Scientist: The target is a HEPN domain-containing protein from Methanobrevibacter, or possibly one domain of it: MFTKLIYENKEDLIPDSCDDRCINSTIINRSYYSAYSYSSLWLNNKYNFKVKKSWDFINDNEQYKSEHRQVIDELKYKKQFTCSNKLMECKRIRNIADYEMFHDITDKDVENCFKNMEYIIKKLKLEL

The starting design is a 63-residue minibinder: NSREIMARALRNFARFAEGSDDALEMAREAMRTAREARKEGLSSSELRELAQLQMAIIIKKIQ

The two are predicted to dock like this:
Amino acid sequence: MFTKLIYENKEDLIPDSCDDRCINSTIINRSYYSAYSYSSLWLNNKYNFKVKKSWDFINDNEQYKSEHRQVIDELKYKKQFTCSNKLMECKRIRNIADYEMFHDITDKDVENCFKNMEYIIKKLKLEL
Amino acid sequence: NSREIMARALRNFARFAEGSDDALEMAREAMRTAREARKEGLSSSELRELAQLQMAIIIKKIQ
């Protein structure tokens, strides 16, 4: 699969998809981070919500939850179910783009992540 | 040179984005213009920078 393409590593055989993955991955990363940051700020401004740090989970004897997951869950708790689901979808593909370097990142993945970002920002903007 | 290629690609994208209200079309145009710049000779790091600048334009427009 992608390992084979990298292994062949000949200039004529290096596929456009490696460069395409770079472009697509960058757009996905910026889309996700924008939606996440906006959601985090919206939760803080409207509800004074702040993510809990690793040490606080230990001190409170609670099961650990990442900062990104806390934001996704808090949107759900605030009845922003669609925004929460869309942010989670974007997070999943951003994780694949960052950590599964041999997994294909398609133009459809980019389009979906980007549309989810636009939806989240516009929806929460109306709920100010 | 690569600086001229990047500047032209970004200018063309910015002009498109200024006239667009469709997120899907903006995402497609960002991918298209970056790929065209790649064919003109931009490196992977330059393509990453171009995509980041394109996204900055889009995000500012949405927010």

Where do they meet?

Colleague: The binder's second and third helices lie across a helical face of the target. There, hydrophobic Ile23, Val110, Phe114 and Ile121 sit among charged residues such as Asp20, Arg30, Asp107 and Glu111. Every structure and binding outcome we discuss is a computational prediction, not a measurement.

Scientist: With that design as the baseline, what does A30V+A34F do to the binder?

Colleague: Predicted binding is weaker, so both alanines stay. In helix 2, Val30 presses on the target's Ile27, which Ala30 only grazes, and Phe34 keeps Ala34's contact with the target's Ile23. However, the binder's Arg35 loses its packing on the target's Asp20 and its hydrogen bond to Asn24, while the binder's Leu47 leaves Ile23. The added bulk may displace these neighbours, though neither mutation can be singled out.

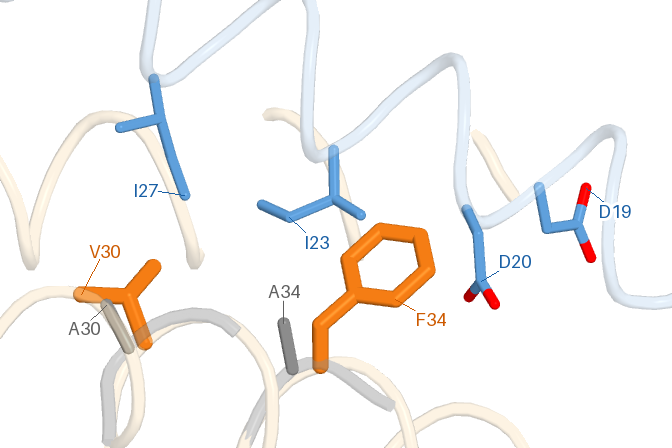
A30V+A34F beside the target's Asp19, Asp20, Ile23 and Ile27, with old side chains gray, new ones orange and target residues blue. These views use one predicted model apiece and draw its polar contacts as dashes; a bond that most other predictions lack is treated as absent in the text.

Scientist: What about A56D, in helix 3?

Colleague: Predicted binding is essentially unchanged. Ala56 has no consistent partner, whereas Asp56 forms a salt bridge with the target's Arg30. The cost of stripping water from both charges may cancel the gain. The baseline keeps alanine.

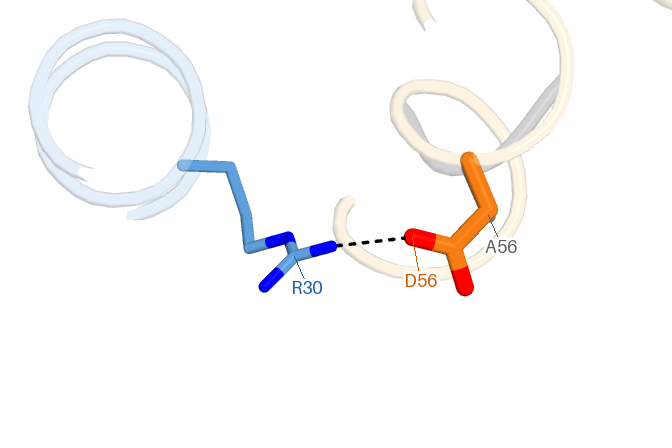
A56D with the target's Arg30.

Scientist: And A27E?

Colleague: That mutant is expected to be a much weaker binder and is dropped. Ala27, in helix 2, rests against the target's Phe114, but with glutamate there is no reliable model of the complex. A longer, charged side chain probably fits poorly against that ring.

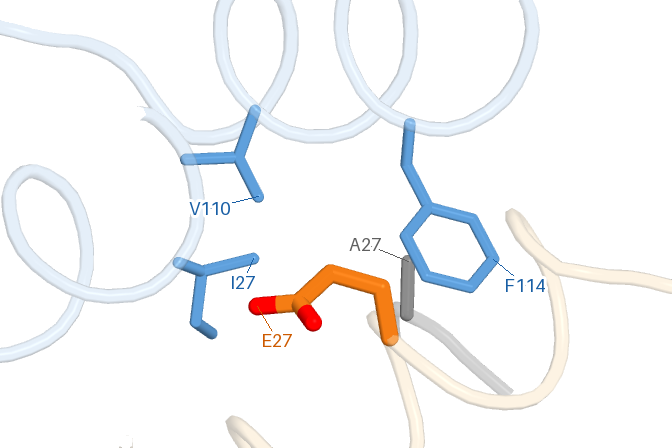
A27E laid onto the baseline pose, with the target's Ile27, Val110 and Phe114.

Scientist: How does N12S+Q63L fare?

Colleague: It is predicted to bind more tightly and becomes the baseline. Position 12, in helix 1, has no lasting target contact with either residue. At the binder's C-terminus, Leu63 lies against the target's Tyr38 and makes a backbone hydrogen bond to Lys125, just as Gln63 does. Leucine may suit the aromatic surface better, but the contacts don't show which mutation is responsible.

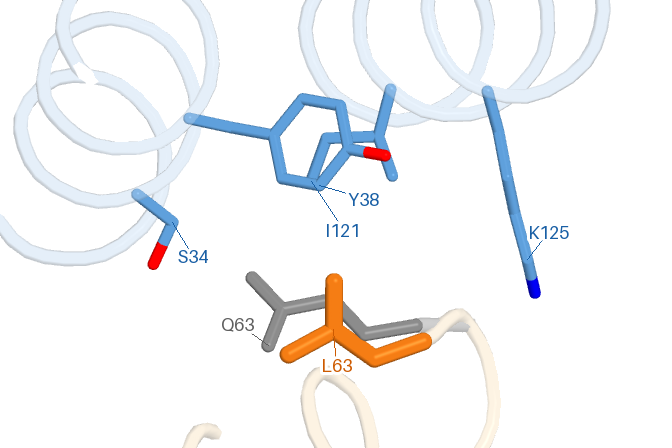
Q63L with the target's Ser34, Tyr38, Ile121 and Lys125.

Scientist: What happens with L24Q+I58K?

Colleague: Predicted binding is far weaker, and the baseline stands. Leu24 in helix 2 lies along the target's Glu111 and Lys115, and Ile58 in helix 3 meets its Phe114. The mutant has no dependable bound arrangement. Both mutations replace hydrophobic packing with polar groups, so either could be the cause.

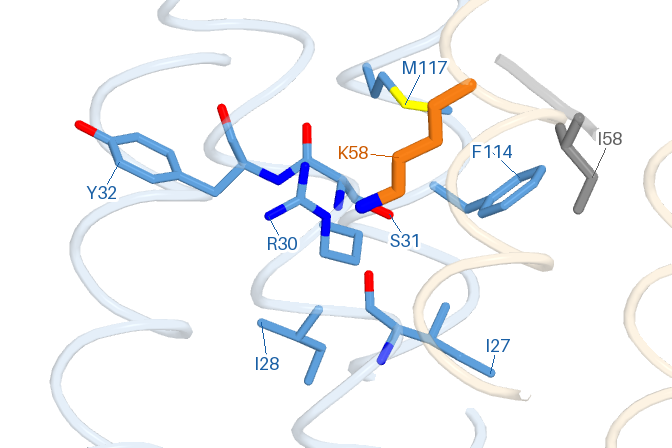
I58K laid onto the baseline pose, with target residues including Ile27, Arg30, Phe114 and Met117.

Scientist: And R48H+Q52L, both in helix 3?

Colleague: The pair is expected to hurt badly and is not kept. In the baseline, Arg48 touches the target's Cys22 and Gln52 lies against its Arg30. The mutant cannot be placed with confidence. Long, flexible polar side chains may suit this stretch better, but the two effects can't be separated.

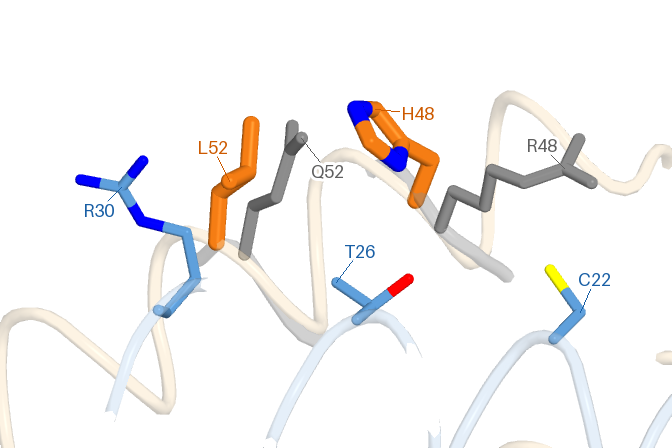
R48H+Q52L laid onto the baseline pose, with the target's Cys22, Thr26 and Arg30.

Scientist: What does A30S do?

Colleague: It is predicted to bind more weakly, so Ala30 remains. Ser30 contacts the target's Phe114, where alanine just brushes Ile27, and its neighbours shift. The binder's Ala23 trades the target's Phe114 for Lys115, and the binder's Ala27 picks up Glu111. The binder's Ser44 loses a hydrogen bond to the target's Asp19, and its Met55 loses the target's Ile27. Together with the valine mutant, this suggests that small, nonpolar alanine seats the helix best.

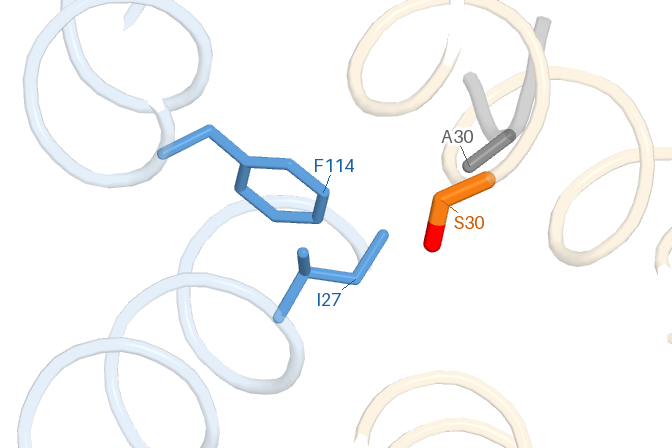
A30S with the target's Ile27 and Phe114.

Scientist: What about A23W+R48W?

Colleague: This is expected to be a far weaker binder, and neither mutation is retained. Ala23 in helix 2 sits against the target's Phe114 and Glu118, and Arg48 against its Cys22. With both tryptophans, the binder's placement becomes uncertain. One of the large rings may not fit, or losing the arginine may matter.

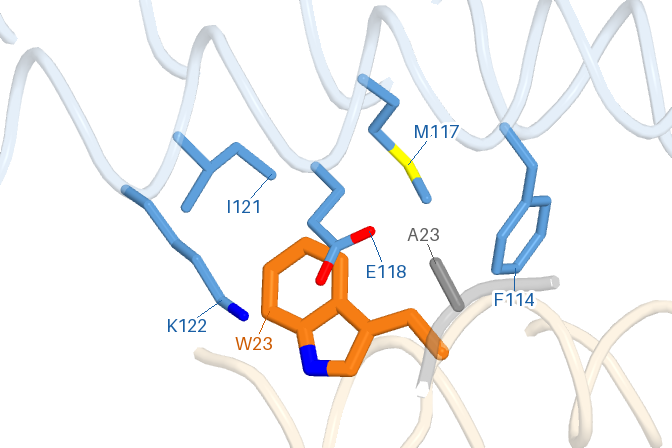
A23W with the target's Phe114, Met117, Glu118, Ile121 and Lys122.

Scientist: And M31E?

Colleague: Predicted binding is much weaker, with no trustworthy complex, so methionine stays. Met31 in helix 2 packs against the target's Asp107 and Val110. Glutamate would put a negative charge beside both an aspartate and a hydrophobic side chain, which plausibly explains the loss.

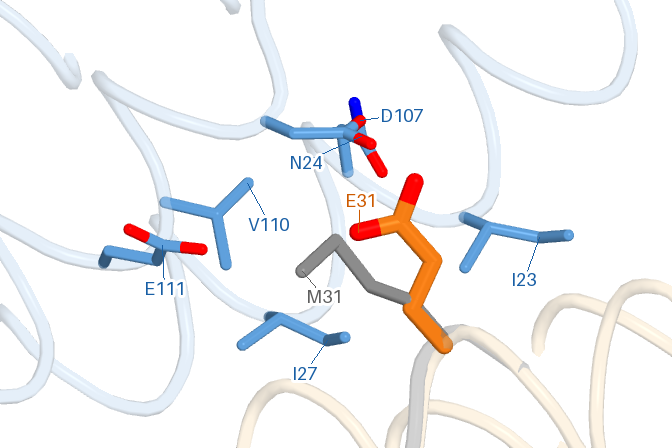
M31E laid onto the baseline pose, with target residues including Asp107, Val110 and Glu111.

Scientist: How does L63M compare?

Colleague: It is predicted to bind about as tightly, and leucine is kept. Met63 preserves the contact with the target's Tyr38 and the backbone hydrogen bond to Lys125. It also reaches the target's Ile121, with no evident benefit.

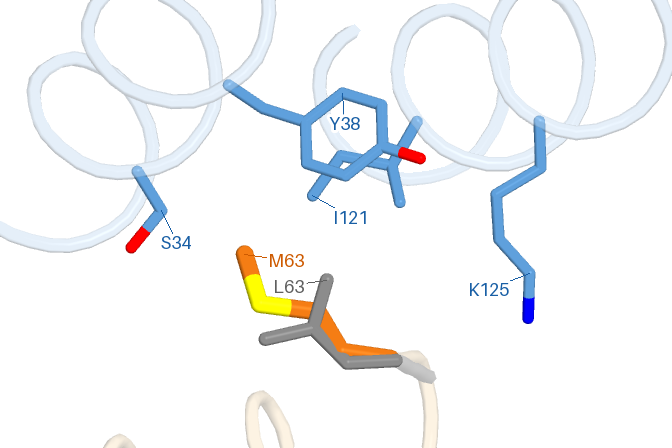
L63M with the target's Ser34, Tyr38, Ile121 and Lys125.

Scientist: And L63I?

Colleague: Predicted binding hardly moves, and neither does the baseline. Ile63 makes leucine's contacts with the target's Tyr38 and Lys125, although the binder's Ile62 loses its own backbone hydrogen bond to Lys125. The terminus seems to accept hydrophobic side chains of various shapes.

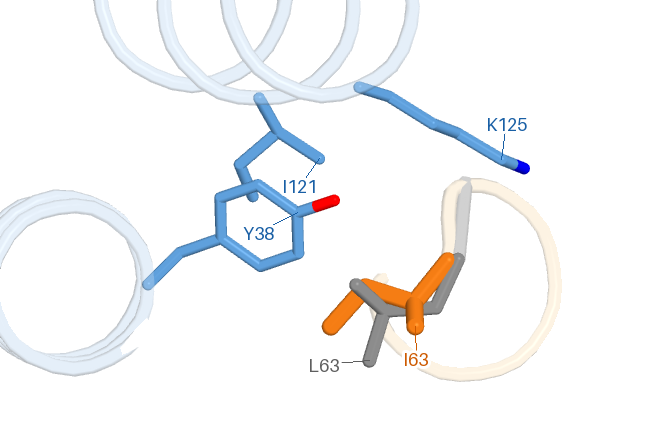
L63I with the target's Tyr38, Ile121 and Lys125.

Scientist: What does A14S do?

Colleague: It is expected to help, and it joins the baseline. Position 14 is in helix 1, and neither alanine nor serine engages the target consistently. The contacts leave this gain unexplained.

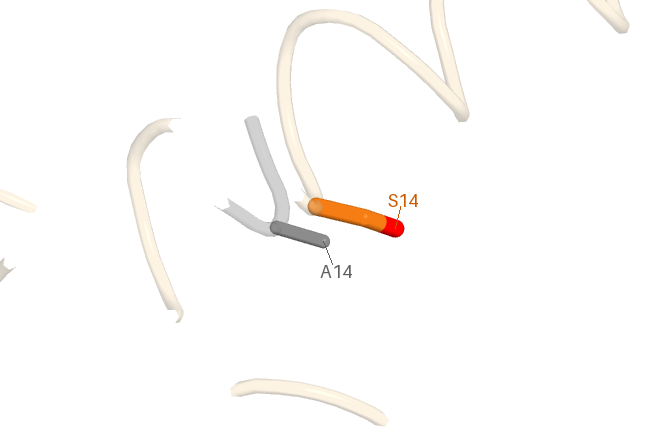
A14S, with no target residue near enough to draw.

Scientist: What about A23F?

Colleague: Predicted binding is stronger, making this the new baseline. Ala23 at this stage contacts only the target's Phe114, whereas Phe23 also reaches its Glu118 and Lys122. The ring probably pairs with Phe114 and covers the nonpolar stems of those charged residues. The tryptophan mutant may therefore reflect too large a ring here, or its accompanying mutation at 48.

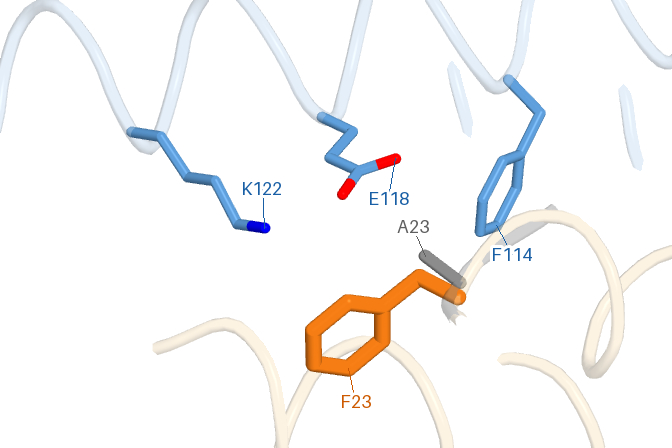
A23F with the target's Phe114, Glu118 and Lys122.

Scientist: And R35N?

Colleague: That mutant is predicted to bind far more weakly and is discarded. Arg35 in helix 2 packs against the target's Asp20, forms salt bridges with Asp20 and Asp107, and hydrogen-bonds to Asn24. Asparagine leaves no convincing bound structure, presumably because it lacks the reach and charge to span that acidic patch.

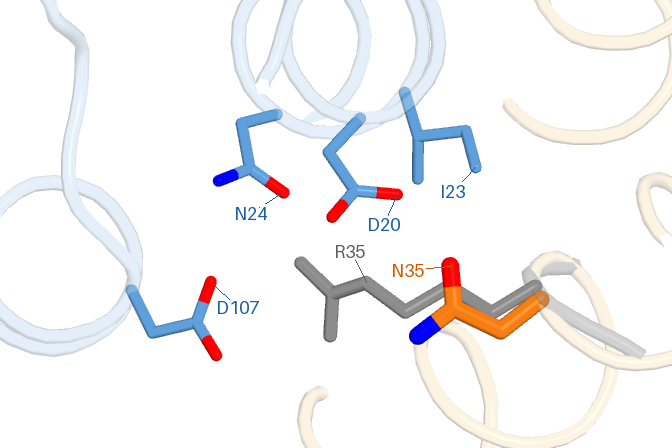
R35N laid onto the baseline pose, with the target's Asp20, Ile23, Asn24 and Asp107.

Scientist: How does I62L+L63S fare?

Colleague: It is expected to hurt greatly, so both residues stay as they are. Ile62, ending helix 3, contacts the target's Met117 and Ile121, while Leu63 covers its Tyr38 and Ile121. Both backbones hydrogen-bond to the target's Lys125. The mutant's position on the target is unresolved. Serine removes hydrophobic surface and leucine changes the branching at 62, and either might loosen this end.

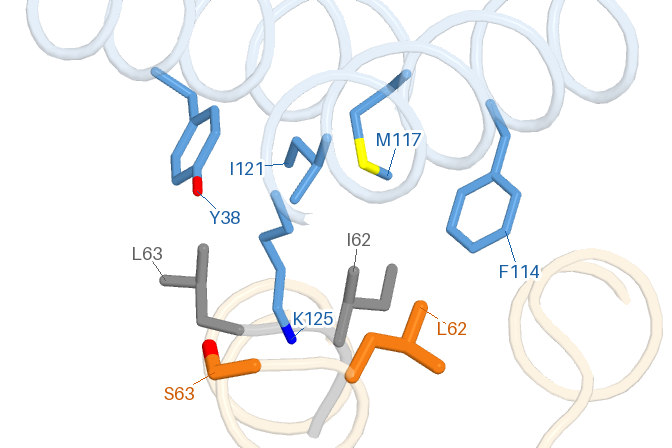
I62L+L63S laid onto the baseline pose, with the target's Tyr38, Phe114, Met117, Ile121 and Lys125.

Scientist: What happens with A27L?

Colleague: It is expected to be a much weaker binder, and alanine remains. Ala27's contact with the target's Phe114 gives way to an unreliable model. Since hydrophobic leucine fares as poorly as glutamate, the likely limit here is space.

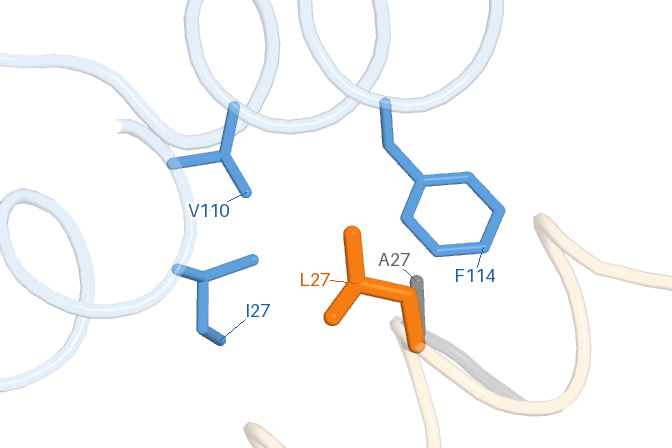
A27L laid onto the baseline pose, with the target's Ile27, Val110 and Phe114.

Scientist: Which design is best overall?

Colleague: The one carrying N12S+A14S+A23F+Q63L. It is predicted to bind far more tightly than the starting design, with a confidently modelled interface. Its sequence is: NSREIMARALRSFSRFAEGSDDFLEMAREAMRTAREARKEGLSSSELRELAQLQMAIIIKKIL

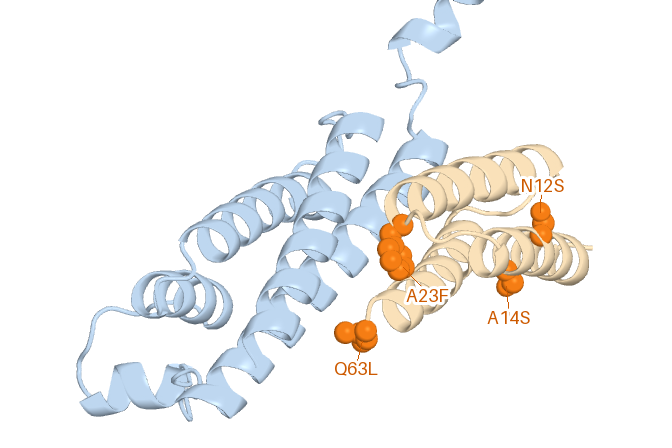
The final complex, with the target pale blue, the binder pale orange and side chains that differ from the start as orange spheres.

Scientist: So what does this target want from a binder?

Colleague: The predictions favor close, nonpolar packing around the target's Phe114, with phenylalanine at binder position 23 and alanine at 27 and nearby 30. Met55 and Ile58 complete that patch from the binder's other interface helix, though Met55 is never varied. They also favor methionine at 31 against the target's Val110, and a long, positive arginine at 35 between its Asp20 and Asp107.

Near the target's Tyr38 and Ile121, leucine, methionine and isoleucine serve about equally at binder position 63. The binder's Leu24, Ala34, Arg48, Gln52, Ile58 and Ile62 seem worth keeping, although each is changed only as part of a pair. The serines at 12 and 14 come with predicted gains, but have no clear interface role.

The predictions argue against larger side chains at binder position 27, serine at 30, negative charge at 31 and a short, neutral residue at 35. An extra contact alone, like the salt bridge from 56, need not strengthen predicted binding.